# Side-chain replacements at a minibinder interface with erythropoietin

A surface that mixes leucines and alanines with long, charged arginines poses two chemical problems at once. A binder must cover the nonpolar patches closely enough to exclude water, while leaving the charged groups either solvated or paired. The surface examined here belonged to erythropoietin from perching birds (Passeriformes), possibly a single domain of the protein, and its partner was a 77-residue minibinder. All structures and effects described below came from structure prediction, and no binding was measured.

Target sequence: MERFILEARDAERGTAGCGPHCDLPEAVAVPDPGVNFNLWRSLDAGSRAQEVARGQAALAAAVLRARELLRDPRVRPSLDRAYGAARSLARLLRGLPAPAPPPASPPAPVRVRTLPRLLGVLSRFLRGKVRLYLADTCPR

Starting binder: SLSSLLSLFVLDDEERKQMKKYMLEQIEEREREIRSGSSSSSSSSSSGSLSEEQQQRLADSIERYIDAIISVLKDAQ

Predicted starting complex, target first:
Amino acid sequence: MERFILEARDAERGTAGCGPHCDLPEAVAVPDPGVNFNLWRSLDAGSRAQEVARGQAALAAAVLRARELLRDPRVRPSLDRAYGAARSLARLLRGLPAPAPPPASPPAPVRVRTLPRLLGVLSRFLRGKVRLYLADTCPR
Amino acid sequence: SLSSLLSLFVLDDEERKQMKKYMLEQIEEREREIRSGSSSSSSSSSSGSLSEEQQQRLADSIERYIDAIISVLKDAQ
């Protein structure tokens, strides 16, 4: 965990050092990873579970899209593993009890144009909504 | 366990304050429900609980996901 924290900060500083091979030729849509805590408090457990499962599934799709857009062999094997891990987590989250209706108005997506920004969204979503849902569901 | 893993994530200072405030409010709300005498049934959070097996599978999956994210960051440099 501490290694992830330190390396994530280094990657944010190294956006200029990543170079053009990290540029996505097309913007990739991702869910907004931020948490509005007042809104979150107002959701029932089923709506929270659905929000987390849908967001993680969308992030897995975004990683796959980034893999398709980036043909650089240096990152291709690790992107494959990241897609597999993101997909596995999404499947586990879909398996949780979540009898909620679809939202009336889905949140607007955020667009990212570089690999480091995509990875930042993955990290923030995990630290935010996934963490909140699990804390509310698994108190101990 | 799962909660311990997730607590190691870095948030910016504002996100950390809001998360801590939310968690404390949830703890206080549960304590109020207990004191109001939910018919002397102790603090059972009945809906949405995950089994230990489900929690372990989630923790393992999250750990692999974090490791994969770090690997991509390293390879992109």

In the starting model, binder helix 1 lay near the target's Arg127 and Leu134, helix 2 covered Phe37 and Leu132, and helix 3 ran along a leucine-rich face. A script chose the replacements. Each variant was built on, and compared with, the parent sequence, meaning the best design up to that point, and only favorable variants were carried forward.

## The long loop and binder helices 2 and 3

L50M altered a binder loop leucine that rested against the target's Leu96, Thr137 and Cys138. The replacement was computed to be neutral. Methionine kept the same partners, as suits a similarly sized nonpolar side chain, although binder Arg57 lost contact with target Leu92.

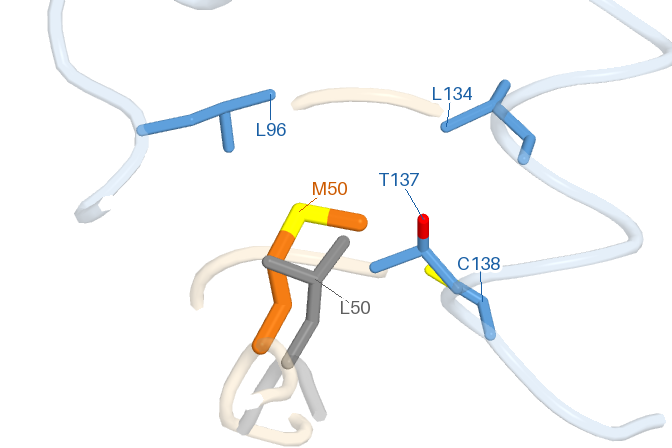
L50M beside target Leu96, Leu134, Thr137 and Cys138, with the old side chain in gray, the new one in orange and target residues in blue. The close-ups each come from a single predicted structure, whose polar contacts are dashed; the discussion ignores those that don't recur across predictions.

E25I+Y65F changed two binder residues: Glu25 formed a salt bridge with target Arg41, while Tyr65 hydrogen-bonded to target Gln56 and lay among Ala85, Ala86, Leu89, Leu122 and Leu126. The pair was computed to be unfavorable. Ile25 found no lasting partner, and Phe65 kept most of the nonpolar contacts but lost Gln56 and Leu89. Either missing polar interaction could have contributed.

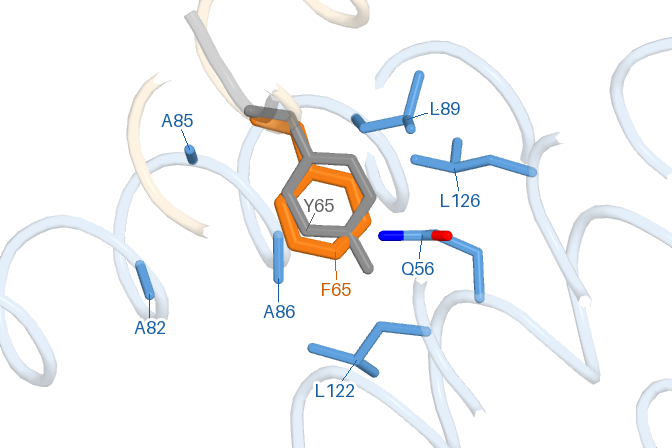
Y65F among target Gln56, Ala85, Ala86, Leu89, Leu122 and Leu126.

In M19N+Y65A, the same tyrosine was replaced along with binder Met19, which contacted target Phe37 and Leu132. This combination was computed to be unfavorable. Asn19 retained both neighbors, whereas Ala65 only grazed Ala85 and Leu126. Placing a polar amide against nonpolar groups and removing the ring's packing were both plausible costs.

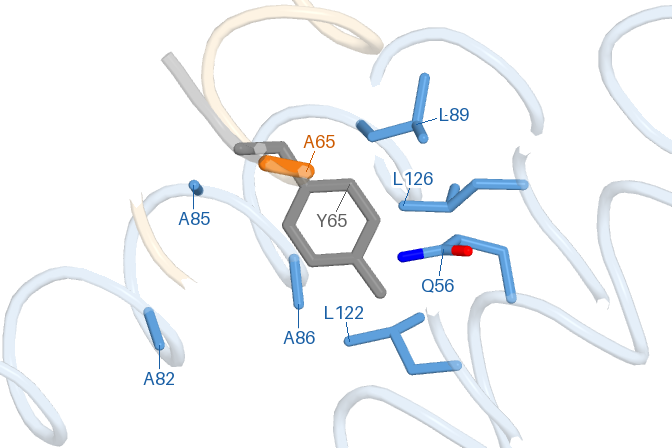
Y65A with target Gln56, Ala85, Leu89 and Leu126.

Y65W+D75H paired another replacement of Tyr65 with one of binder Asp75, which touched target Val75 and hydrogen-bonded to Ser78. The computed effect was strongly unfavorable. No reliable binding arrangement emerged, so a poorly fitting indole could not be distinguished from the loss of the aspartate.

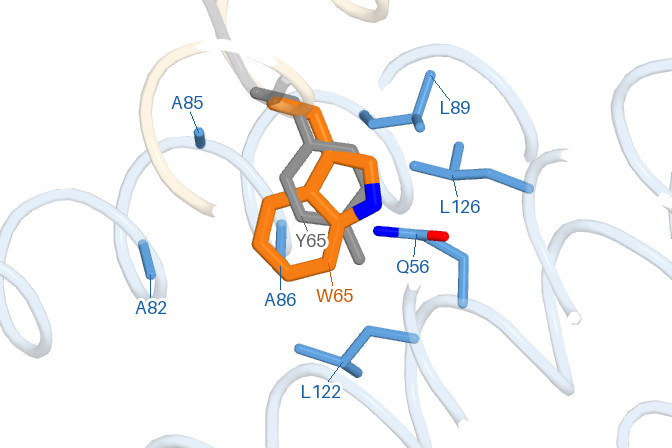
Y65W near target Gln56, Ala85, Leu89 and Leu122.

S61F+A76F replaced binder Ser61, hydrogen-bonded to the backbone of target Leu89, and binder Ala76, whose backbone bonded to target His21. Together they were computed to be highly unfavorable. The model could not place the binder with confidence, perhaps because one or both rings needed more room than these close approaches offered.

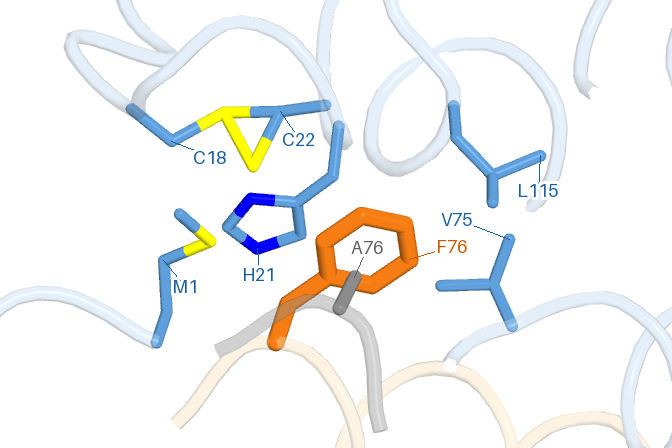
A76F near target Cys18, His21, Cys22 and Leu115.

E25Q removed the charge from the binder glutamate paired with target Arg41. The computation showed essentially no change. Gln25 made only glancing contact with the arginine, suggesting that this salt bridge contributed little, as is common for ion pairs exposed to water.

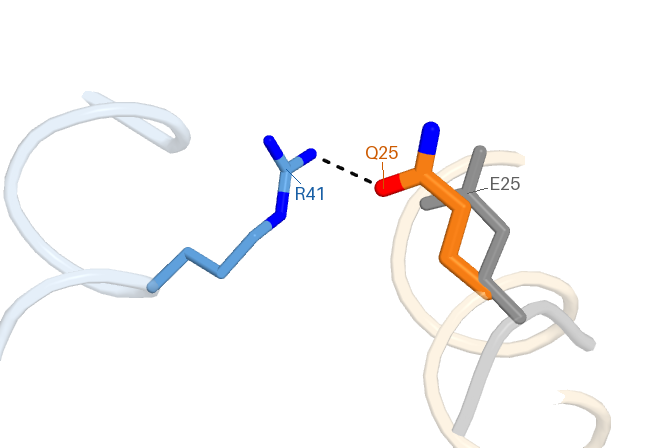
E25Q beside target Arg41.

Binder Ala68, which sat against target Ala82, was enlarged in A68L. The result was computed to be strongly unfavorable, and no dependable pose was obtained. An alanine facing another alanine usually marks closely apposed helices, which a branched leucine would probably force apart.

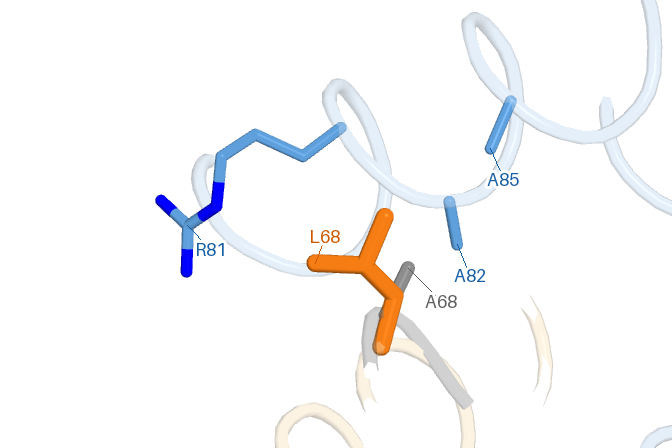
A68L opposite target Arg81, Ala82 and Ala85.

## The target's Ser123 to Ala135 segment and adjoining face

L6K introduced a charge at a binder leucine lying on target Arg131 and Leu134. Its computed effect was negligible. Lys6 held no persistent contact and the binder shifted, implying that the original packing of this part of helix 1 was dispensable.

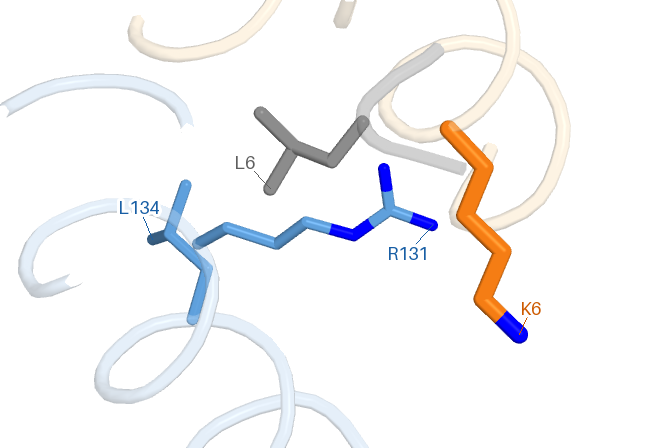
L6K near target Arg131 and Leu134.

M23I exchanged the binder methionine touching target Ala135 for a β-branched residue. This replacement was computed to be favorable, and the variant became the parent sequence. Ile23 itself had no stable target contact. Elsewhere, binder Leu58 reached target Leu96, and binder Tyr22 lost its hydrogen bond to target Asp136. These changes did not clearly explain the gain.

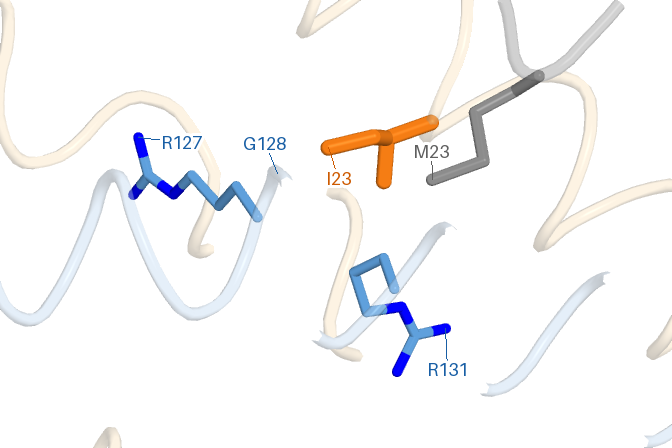
M23I with target Arg127, Gly128 and Arg131, the old binder superimposed on the new pose.

F9L+Y65A reduced two aromatic binder residues. Phe9 only brushed target Leu119, Ser123 and Arg127 in this parent, while Tyr65 still bonded to Gln56 and packed among the nearby leucines and alanines. The pair was computed to be favorable and was carried forward. The binder repositioned, with Leu9 packing on Ser123 and making backbone hydrogen bonds to Ser123 and Arg127. Binder Leu5 gained target Gly17, Cys18 and Pro116, whereas Ala65 hardly reached Ala85 and Leu126, and a few contacts from the long loop and helix 3 lapsed. Better seating of helix 1 may have outweighed those losses. Neither replacement could be credited alone, and Y65A had earlier been part of an unfavorable pair.

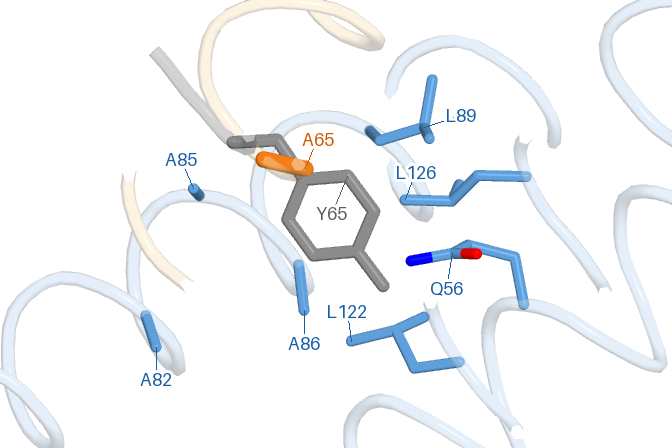
Y65A with target Gln56, Ala85, Leu89 and Leu126.

## Binder helix 3 and the loop preceding it

S71Y placed a ring where binder Ser71 lightly touched target Ser78. It was computed to be markedly unfavorable. No trustworthy complex was predicted; crowding against the target helix was a possible cause.

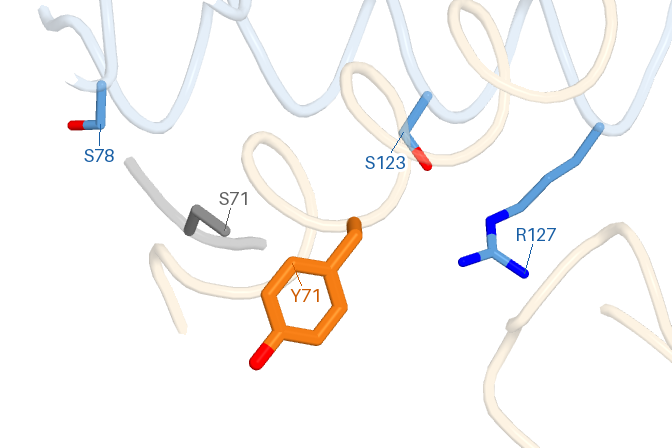
S71Y with target Ser78, Ser123 and Arg127, the variant superimposed on the earlier design's pose.

A65H returned a ring to binder position 65, where alanine scarcely met target Ala85 and Leu126. The outcome was computed to be strongly unfavorable, with the binder's placement left uncertain. Because tyrosine had fitted here in the starting pose, size alone was an inadequate explanation. A polar imidazole may have suited the largely nonpolar surroundings poorly, or the shifted pose may have left less room.

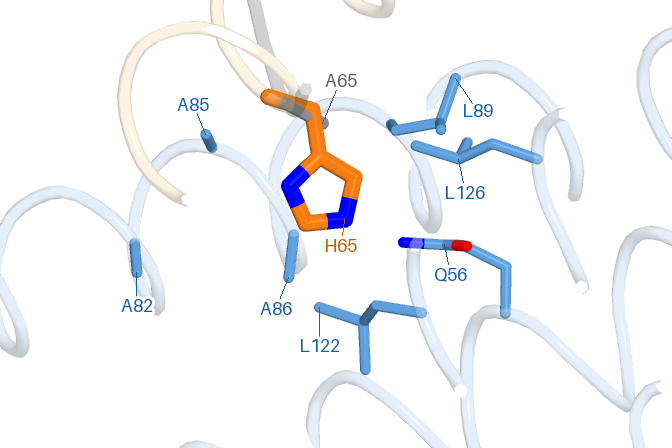
A65H among target Gln56, Ala85, Leu89, Leu122 and Leu126.

A68L was then made in the current parent sequence, where binder Ala68 still faced target Ala82. Once more it was computed to be highly unfavorable, and it yielded no convincing pose. The same result in two backgrounds supported a tight steric limit at this position.

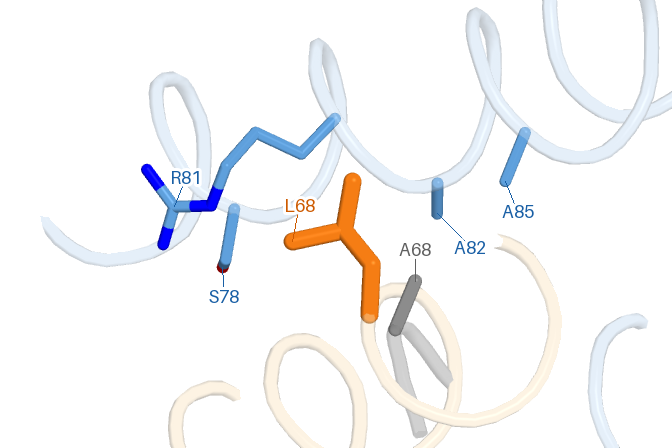
A68L with target Ser78, Arg81, Ala82 and Ala85, the variant superimposed on the earlier design's pose.

L50M was also revisited, with binder Leu50 now packing only on target Leu96. In this background it was computed to be strongly unfavorable, and the complex could not be modelled reliably. The contacts did not explain why a previously neutral exchange mattered so much, but the contrast showed that tolerance in one parent need not transfer to another.

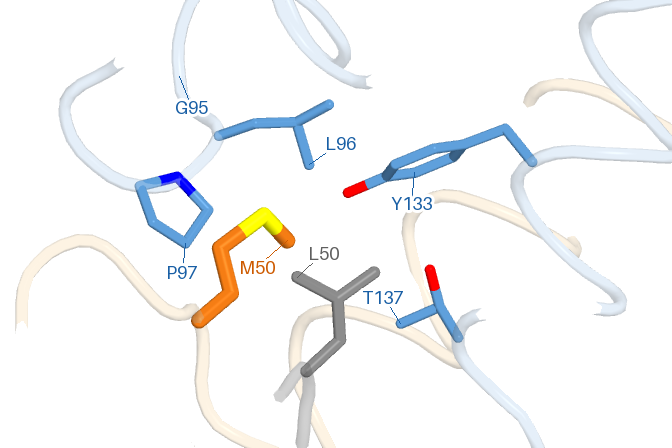
L50M with target Leu96, Pro97, Tyr133 and Thr137, the variant superimposed on the earlier design's pose.

## The target's C-terminal region and central face

I34R changed a binder helix 2 isoleucine that had no regular target partner. The replacement was computed to be favorable and entered the parent sequence. Arg34 likewise made no sustained contact, although binder Gln55 gained a hydrogen bond to the backbone of target Thr137. The benefit was probably indirect, perhaps because arginine suits a solvent-exposed helical position better than isoleucine does.

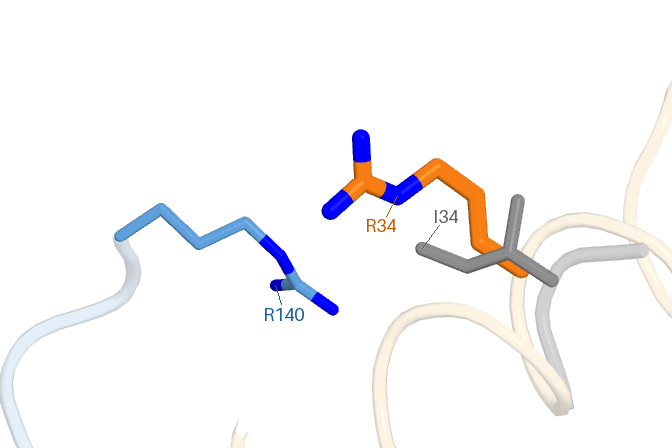
I34R near target Arg140.

A59E added an acidic group at a binder alanine in marginal contact with target Leu134. It was computed to make no real difference. Glu59 remained just as peripheral. Binder Leu50 regained target Cys138 while binder Gln55 lost Leu134 and its bond to Thr137, changes that may have offset each other.

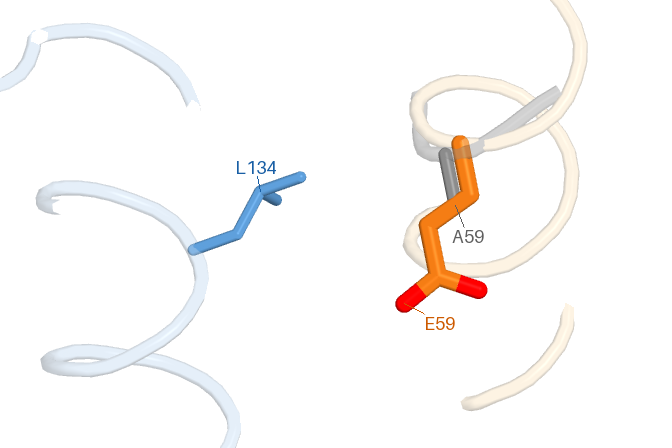
A59E beside target Leu134.

I66Y enlarged the binder isoleucine resting on target Arg127. The computed effect was strongly unfavorable. Tyr66 nevertheless packed on target Met1, Phe4, Ile5, Ala8, Ser123 and Leu126, and hydrogen-bonded to the backbone of Ser123 and Arg127. The pose shifted, however, so that binder Leu5 and Leu8 left target Pro116 and binder Leu9 lost its backbone bond to Ser123. The ring's new contacts apparently came at the expense of helix 1.

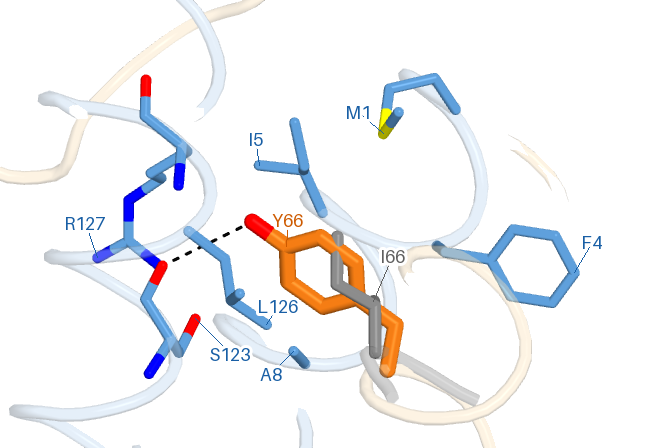
I66Y among target Met1, Phe4, Ile5, Ala8, Ser123, Leu126 and Arg127.

Q55W replaced a binder glutamine that touched target Leu134 and Cys138 and bonded to the Thr137 backbone. The variant was computed to be about equivalent to its parent. Trp55 packed on Leu134, Cys138 and Pro139 and bonded to the Leu134 backbone instead. Hydrogen bonds appeared elsewhere, including one from binder Tyr22 to target Trp40, while binder Ile23 lost a contact it had acquired with target Ala135. This edge seemed to accommodate bulk without rewarding it.

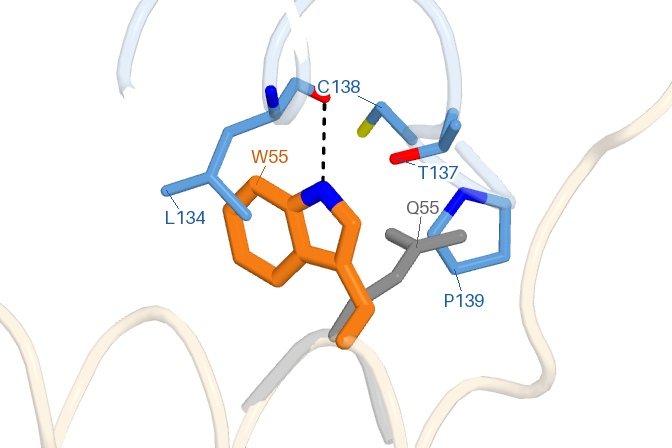
Q55W against target Leu134, Thr137, Cys138 and Pro139.

## Requirements of the site

The best design combined F9L, M23I, I34R and Y65A. It was computed to be far more favorable than the starting binder, and its interface was predicted with confidence.

Final binder: SLSSLLSLLVLDDEERKQMKKYILEQIEERERERRSGSSSSSSSSSSGSLSEEQQQRLADSIERAIDAIISVLKDAQ

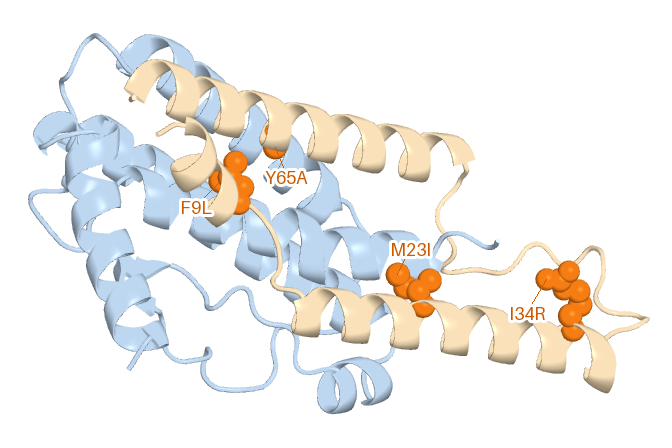
The final complex, with the target in pale blue, the binder in pale orange and side chains that differ from the start as orange spheres.

The predictions favored an interface carried largely by medium-sized aliphatic side chains. On binder helix 3, Leu58, Ile62, Ile69 and Val72 covered the target's Leu89, Leu92, Leu93, Leu115, Leu119 and Leu122. On helix 1, Leu5 and Leu8 met target Pro116, and Leu9 made backbone bonds to Ser123 and Arg127. On helix 2, Met19 and the Tyr22 ring covered target Phe37 and Leu132, while binder Glu15 and Glu63 paired with target Arg124 and Arg131. Most of these positions were never varied, so their importance was inferred from contacts.

Where helix 3 approached the target closely, the predictions favored small residues: alanine at binder position 68, serine at 71 and, in the shifted pose with Leu9, alanine at 65. They also favored retaining Leu50 and Ile66, with isoleucine at 23 and arginine at 34 apparently helping indirectly. Binder positions 6, 25, 55 and 59 tolerated the single replacements tried. The changes to avoid were leucine at 68, histidine at 65, tyrosine at 66 or 71, methionine at 50 in the shifted pose, and the paired introduction of rings at 61 and 76 or of tryptophan at 65 with histidine at 75. Preserving the fit of all three helices appeared to matter more than adding contacts at any one residue.